# Mutating a minibinder against a RelE/ParE family toxin

The target was a type II toxin-antitoxin system toxin of the RelE/ParE family, from Bacillales, possibly a single domain of it.

Target sequence: MVKIKWSLPAVKDLEEKCTYIAQDSNEYARMFAQRIIETIESVAVFPLSGRVAPEMKNETIGEKIYSNYRIIYQINNENIEIVRIIHNARELSKLDQ

Starting minibinder, 71 residues: MTEQEKEVLEKIEKLIEEMEKNPKVSKALYKSAVNMKDDFLENIGDDEAPIEAAKKLIKLFKNLFEAEKNQ

The predicted pose of the binder on its target:
């Protein structure tokens, strides 16, 4: 079984996305956060279930998609570290900088 | 362990204890809270980033847990 670690950038991403969504609907923000957590826990069960993030070009960087959001994670021997949670591919190209 | 680290750990443990008393808590949320505790303990003595991340996650998990309790 693989442990999940949350990087501070990923936690900040999640907080920011939830705050943004809550401007329209607190209920949708809650459902979004719940789905993100469920998706991340599924990765802990099957770490290779995601795909390699194409723009990262690194076999140990995986991604899982929920709606228009990408959960980017680093696969390590003993854990999976959640690196970022971004809205669509444009945000990931900015992270490379 | 610093006073900040003690305070955060106490909050994590209280949240998990409350979850354990509620049979309706989602499995994913409970496992996430336990993982957060384990990760926080592994980073004791590090810089401020683990403390800040834990504080934000505690707030999030508590809000989700309270919503589940009110179903």
């Amino acid at each position: 079984m693989v442990k999940i670690k949350w990087s501070l950038p990923a936690v900040k991403d999640l907080e920011e996305k939830c705050t943004y969504i809550a401007q329209d609907s607190n209920e949708y923000a809650r459902m979004f956060a719940q789905r993100i957590i469920e998706t991340i826990e599924s990765v802990a069960v099957f770490p290779l279930s995601g795909r390699v993030a194409p723009e990262m070009k690194n076999e140990t960087i995986g991604e899982k998609i929920y709606s228009n959001y990408r959960i980017i994670y680093q696969i390590n021997n003993e854990n999976i570290e959640i690196v970022r949670i971004i809205h669509n591919a444009r945000e990931l190209s900015k992270l490379d900088q | 362990m610093t006073e900040q680290e003690k305070e955060v750990l106490e909050k994590i443990e209280k949240l998990i204890e409350e979850m354990e008393k509620n049979p309706k808590v989602s499995k994913a949320l409970y496992k996430s809270a336990v993982n957060m505790k384990d990760d926080f303990l592994e980073n004791i003595g590090d810089d401020e980033a683990p403390i800040e991340a834990a504080k934000k996650l505690i707030k999030l998990f508590k809000n989700l847990f309270e919503a589940e309790k009110n179903q």

The site on the target combined a strand (Ile4, Lys5 and Trp6), the adjoining Lys3, and helical surfaces running from Leu8 to Cys18 and from Ala29 to Glu41. The binder met it with its second and third helices. All structures were modelled, and every statement about binding reflects a prediction for the interface, not a measurement. Each variant was made from, and compared with, the best design so far, called the baseline.

1. Alanine in place of Leu64, in the binder's third helix, was computed to be favorable. Leucine had rested on target Arg30 and Ala33, whereas alanine lay against Gln34. Binder Leu29, Leu60 and Asn63 gained contacts with target Ile37, Cys18 and Arg30, respectively, while binder Ala49 left target Leu8. The smaller side chain may have let the helix settle closer. This variant became the baseline.

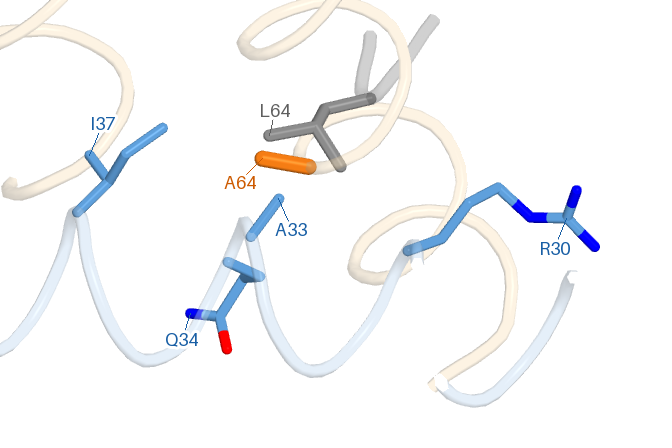
Alanine in place of Leu64 near target Arg30, Ala33, Gln34 and Ile37, with the old side chain gray, the new one orange and target residues blue. In every panel, a dashed line is a polar contact in that particular model; a bond that most other predictions lack is treated as absent in the text.

2. With methionine in place of Asn63, predicted binding improved. Asparagine had packed only against target Arg30, but methionine also reached Cys18 and Ala29, and binder Ala67 picked up target Gln34. A flexible, nonpolar chain probably suited this largely hydrophobic patch. The baseline now carried both Met63 and Ala64.

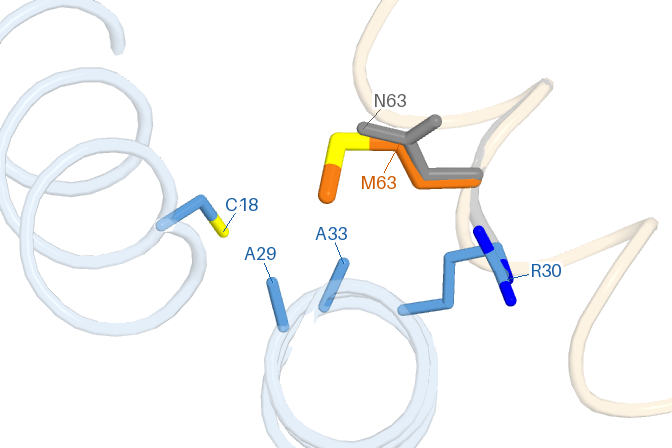
Methionine in place of Asn63, with target Cys18, Ala29, Arg30 and Ala33.

3. Serine in place of Asn35, in the second helix, left predicted binding essentially unchanged. Asparagine had packed against target Ile4 and hydrogen-bonded to its backbone, while the shorter serine only grazed Lys3 and Ile4. Either the bond contributed little, or a new contact between binder Ala53 and target Leu8 offset its loss. The baseline kept Asn35.

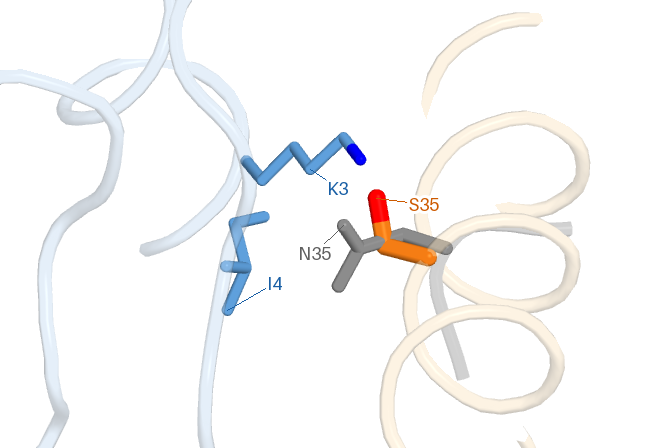
Serine in place of Asn35, with target Lys3 and Ile4.

4. Arginine in place of Glu68, late in the third helix, was computed to be neutral. It still lay against target Gln34, but traded glutamate's hydrogen bond there for a salt bridge with target Glu38. Binder Ser26 and Ala28 also engaged that glutamate, while binder Leu29 and Ala67 lost contacts. Gains and losses apparently balanced, and the mutation was not retained.

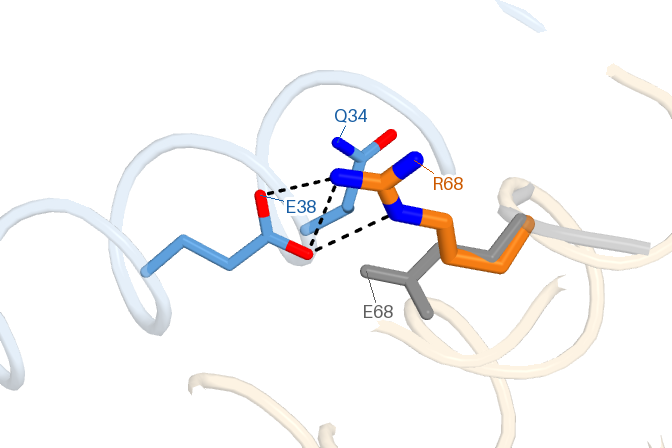
Arginine in place of Glu68, with target Gln34 and Glu38.

5. Alanine in place of Ser32 was expected neither to help nor to hurt. Removing the hydroxyl ended this second-helix residue's hydrogen bond to target Glu41, leaving only glancing contact with Ile37 and Glu41. The bond seemed dispensable, perhaps because water could satisfy the glutamate equally well. The baseline stood.

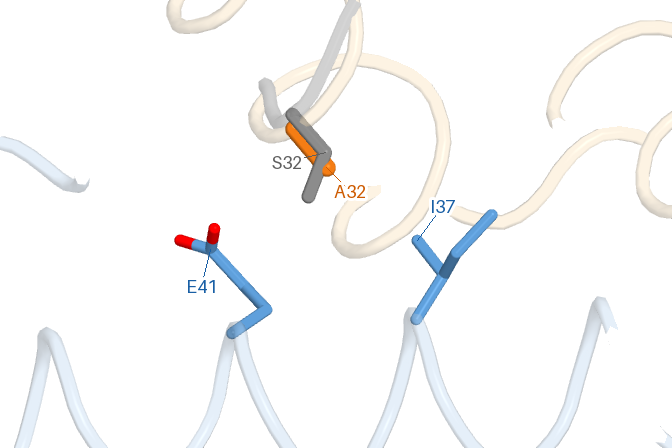
Alanine in place of Ser32, with target Ile37 and Glu41.

6. Lysine in place of Glu68 was expected to reduce affinity. Like arginine, it stayed against target Gln34 without the hydrogen bond, but it formed no salt bridge with target Glu38. The lost bond may therefore have gone uncompensated, despite new contacts from binder Ser26 and Ala64. Two positive side chains thus fared differently at one position, and Glu68 stayed.

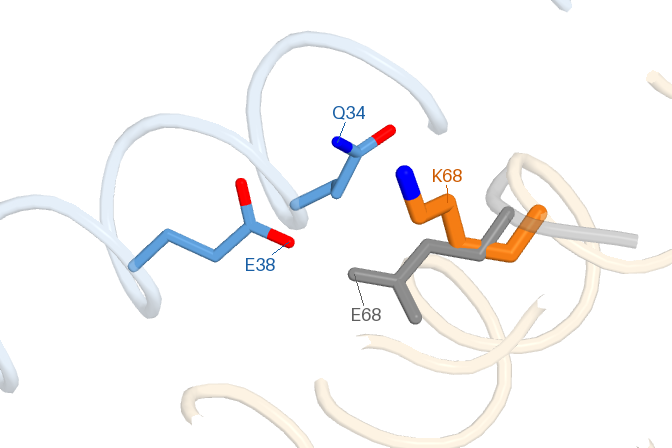
Lysine in place of Glu68, with target Gln34 and Glu38.

7. For methionine in place of Asp39, predicted binding was about the same. In the baseline, this second-helix aspartate only skimmed target Lys5 and Trp6, whereas methionine packed along Lys3 and Lys5. Covering flexible lysine chains may have offered little reward, and the mutation was set aside.

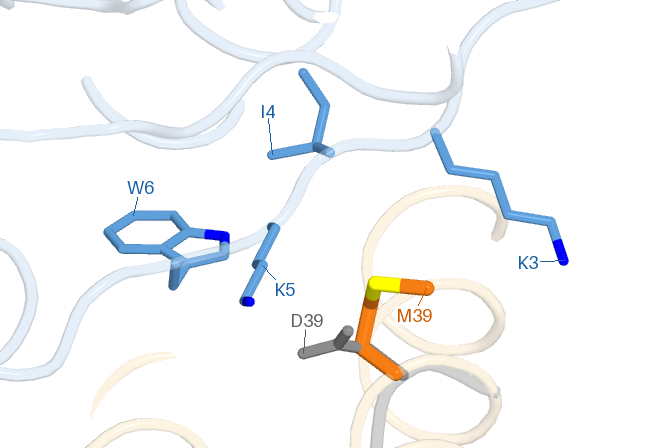
Methionine in place of Asp39, with target Lys3, Ile4, Lys5 and Trp6.

8. Tyrosine in place of Leu57, in the third helix, was computed to be strongly unfavorable. Leucine had fitted against both target Trp6 and Val11. Tyrosine packed against Trp6 and hydrogen-bonded to it but lost Val11, and binder Asn35 came away from target Ile4. The rigid ring probably disturbed the fit more than its bond, or a new salt bridge from binder Asp39 to target Lys5, could repay. Leu57 remained.

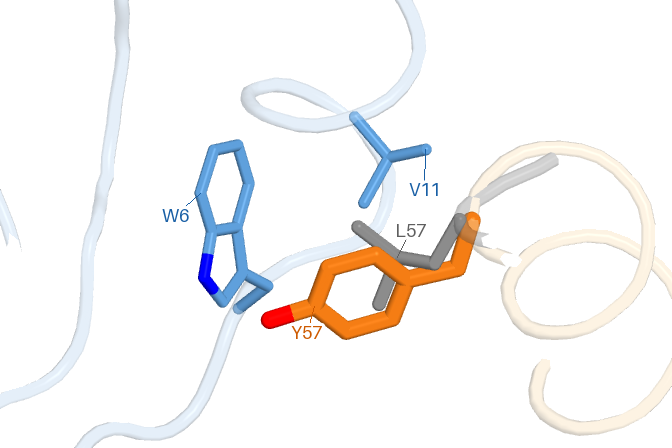
Tyrosine in place of Leu57, with target Trp6 and Val11.

9. With histidine in place of Ala64, predicted binding fell sharply. Alanine had sat against target Gln34, but the histidine variant could not be placed reliably on the target, so its contacts were uncertain. Crowding was a plausible cause, since alanine had also outperformed the larger leucine. The baseline kept Ala64.

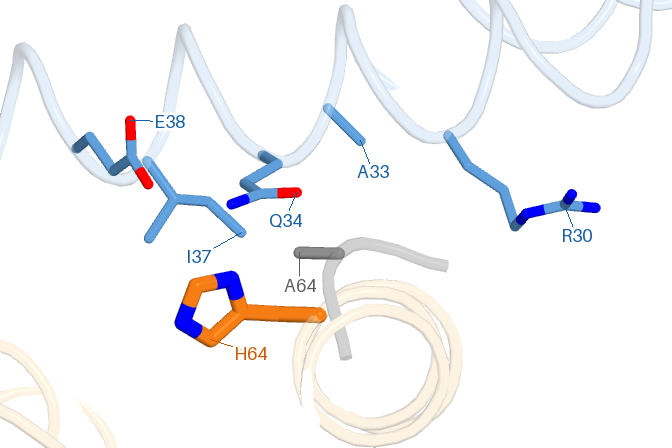
Histidine in place of Ala64, with target Arg30, Ala33, Gln34, Ile37 and Glu38.

10. Methionine in place of Ala67, one helical turn further on, was expected to hurt substantially. Alanine had nestled among target Arg30, Met31 and Gln34, while methionine held no consistent contact with the target. The space probably could not accommodate a long side chain, and the variant was dropped.

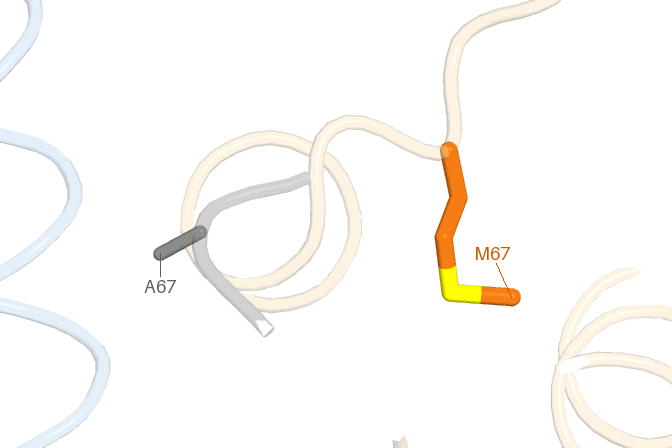
Methionine in place of Ala67, with the old binder overlaid on the new pose and no target residue near enough to draw.

11. Arginine in place of Ala28, in the second helix, made no appreciable difference to predicted binding. It kept alanine's contact with target Glu41 and added Glu38, but formed a salt bridge with neither, and binder Leu29 lost target Ile37. Simply bringing opposite charges together was apparently insufficient. Ala28 was kept.

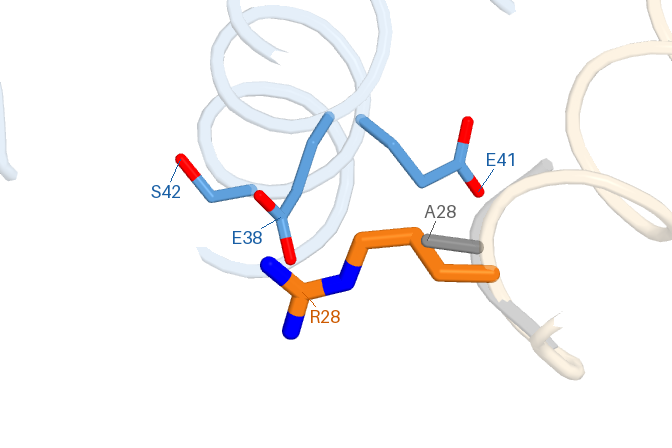
Arginine in place of Ala28, with target Glu38, Glu41 and Ser42.

12. Glycine in place of Ala67 was expected to reduce affinity greatly. Of alanine's three partners, only target Arg30 stayed in faint contact. Binder Glu66 and Glu68 also lost their hold on target Arg30 and Gln34, respectively, although contacts appeared elsewhere. Glycine lacks alanine's methyl group and tends to destabilize helices, and either effect could have loosened this end. The baseline did not change.

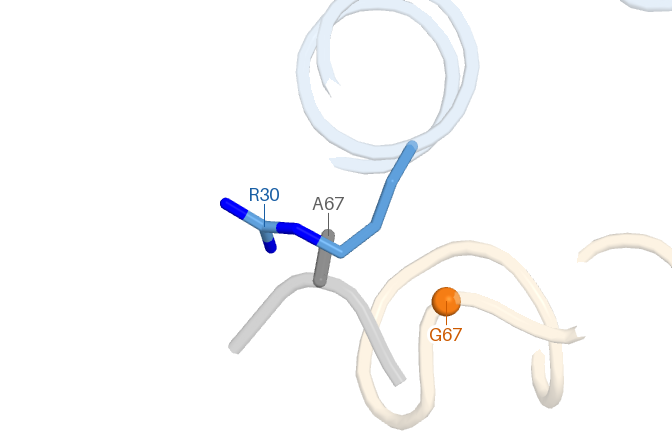
Glycine in place of Ala67, with target Arg30 and the old binder overlaid on the new pose.

13. Valine in place of Ala67 was computed to be highly unfavorable. It kept no stable contact where alanine had met target Arg30, Met31 and Gln34. Binder Ala64 and Phe65 gained contacts nearby, but Ala28, Leu29 and Asn35 in the second helix each lost one. Together with methionine and glycine, this suggested a space sized for one methyl group, and Ala67 was retained.

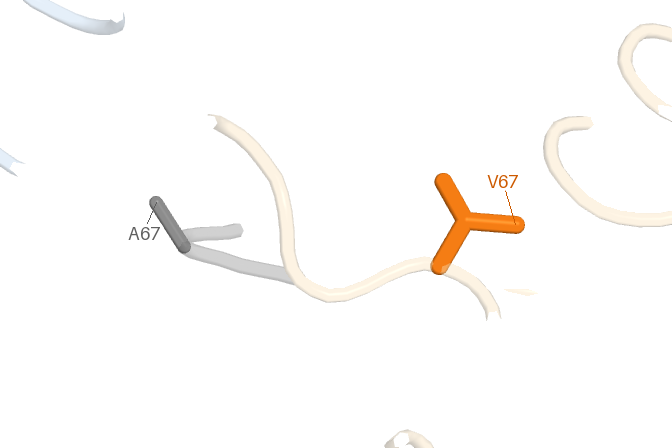
Valine in place of Ala67, with the old binder overlaid on the new pose and no target residue within drawing range.

14. Methionine in place of Phe61, in the third helix, was computed to have little effect. The ring had packed against target Ile37, which methionine only brushed. Small rearrangements may have compensated, as binder Ala53 and Ala64 gained contacts while Leu57 and Ala67 lost some. Phe61 stayed in the baseline.

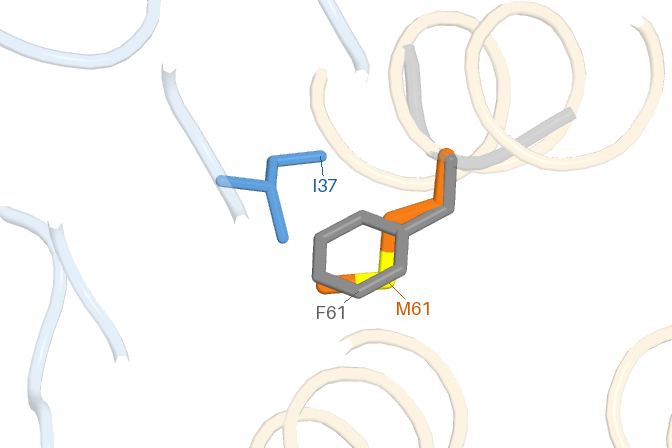
Methionine in place of Phe61, with target Ile37.

15. With lysine in place of Glu42, predicted binding held steady. The charge reversal removed a salt bridge between the second helix and target Lys3, and the new side chain found no lasting partner. A bridge at the edge of the site was probably worth little. The mutation was not carried forward.

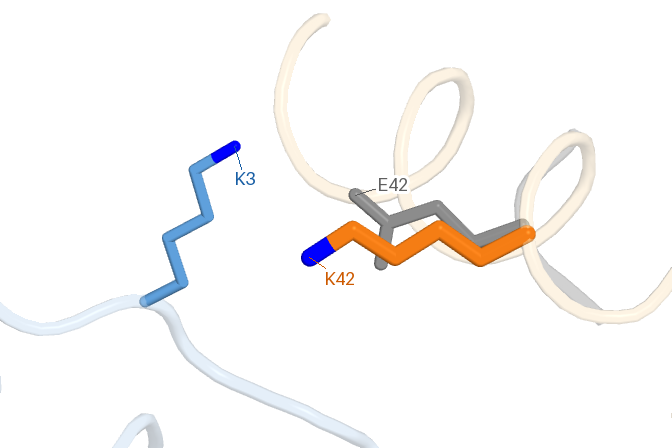
Lysine in place of Glu42, with target Lys3.

16. Methionine in place of Leu60 was expected to leave affinity much as it was. Both side chains reached from the third helix to target Leu14, Glu15 and Cys18, and no other contact changed. Their similar size and nonpolar character presumably made them interchangeable, so the baseline kept Leu60.

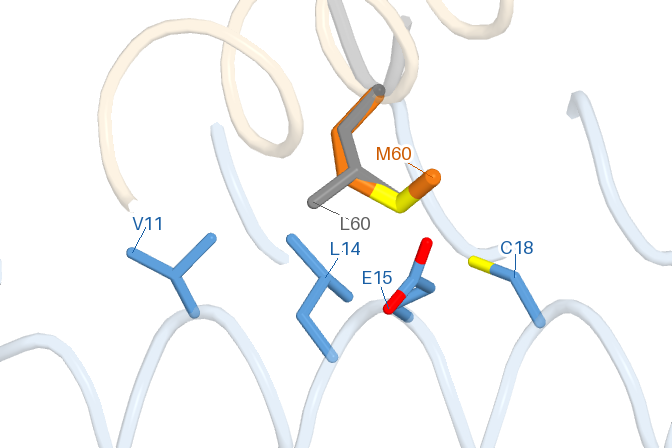
Methionine in place of Leu60, with target Val11, Leu14, Glu15 and Cys18.

17. Phenylalanine in place of Leu57 greatly reduced predicted binding. Like tyrosine, it kept target Trp6 but lost Val11, and binder Asn35, Glu66 and Ala67 gave up contacts too. Since phenylalanine has no hydroxyl, the aromatic ring itself was the likely problem in both variants. Leu57 was retained.

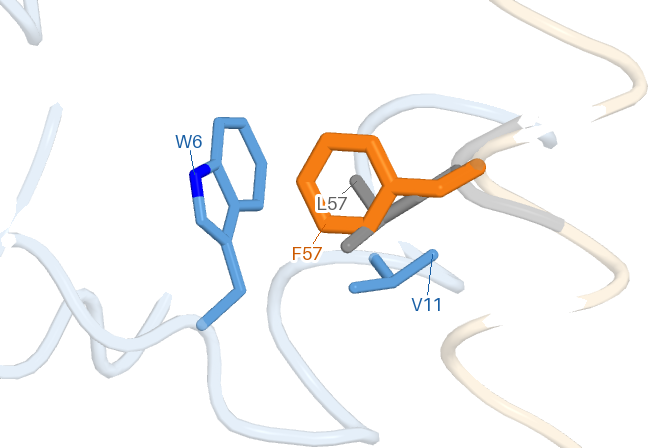
Phenylalanine in place of Leu57, with target Trp6 and Val11.

The best design overall was variant 2, with methionine in place of Asn63 and alanine in place of Leu64. Its interface was modelled with confidence, and it was predicted to bind better than the starting minibinder.

Final sequence: MTEQEKEVLEKIEKLIEEMEKNPKVSKALYKSAVNMKDDFLENIGDDEAPIEAAKKLIKLFKMAFEAEKNQ

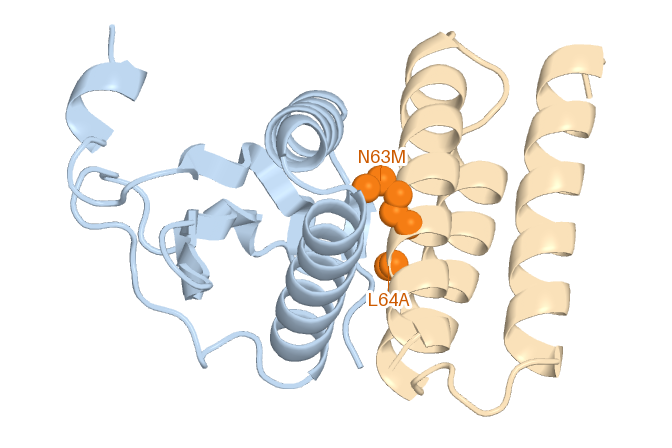
The final complex, with the target pale blue, the binder pale orange and the side chains that differ from the start as orange spheres.

Against this target, the predictions favored a closely fitting third helix. They preferred alanine at binder positions 64 and 67, facing the target helix that carries Arg30 and Gln34, with methionine at 63 reaching target Cys18, Ala29 and Arg30. Binder position 57 was best served by leucine, spanning target Trp6 and Val11. Position 60 accepted leucine or methionine, position 61 phenylalanine or methionine, and position 68 glutamate or arginine, each of which found a polar partner. Single mutations at positions 28, 32, 35, 39 and 42 in the second helix mattered little, even when they removed a hydrogen bond or salt bridge. The predictions argued against aromatic rings at 57, bulky side chains at 64, lysine at 68, and anything larger or smaller than alanine at 67.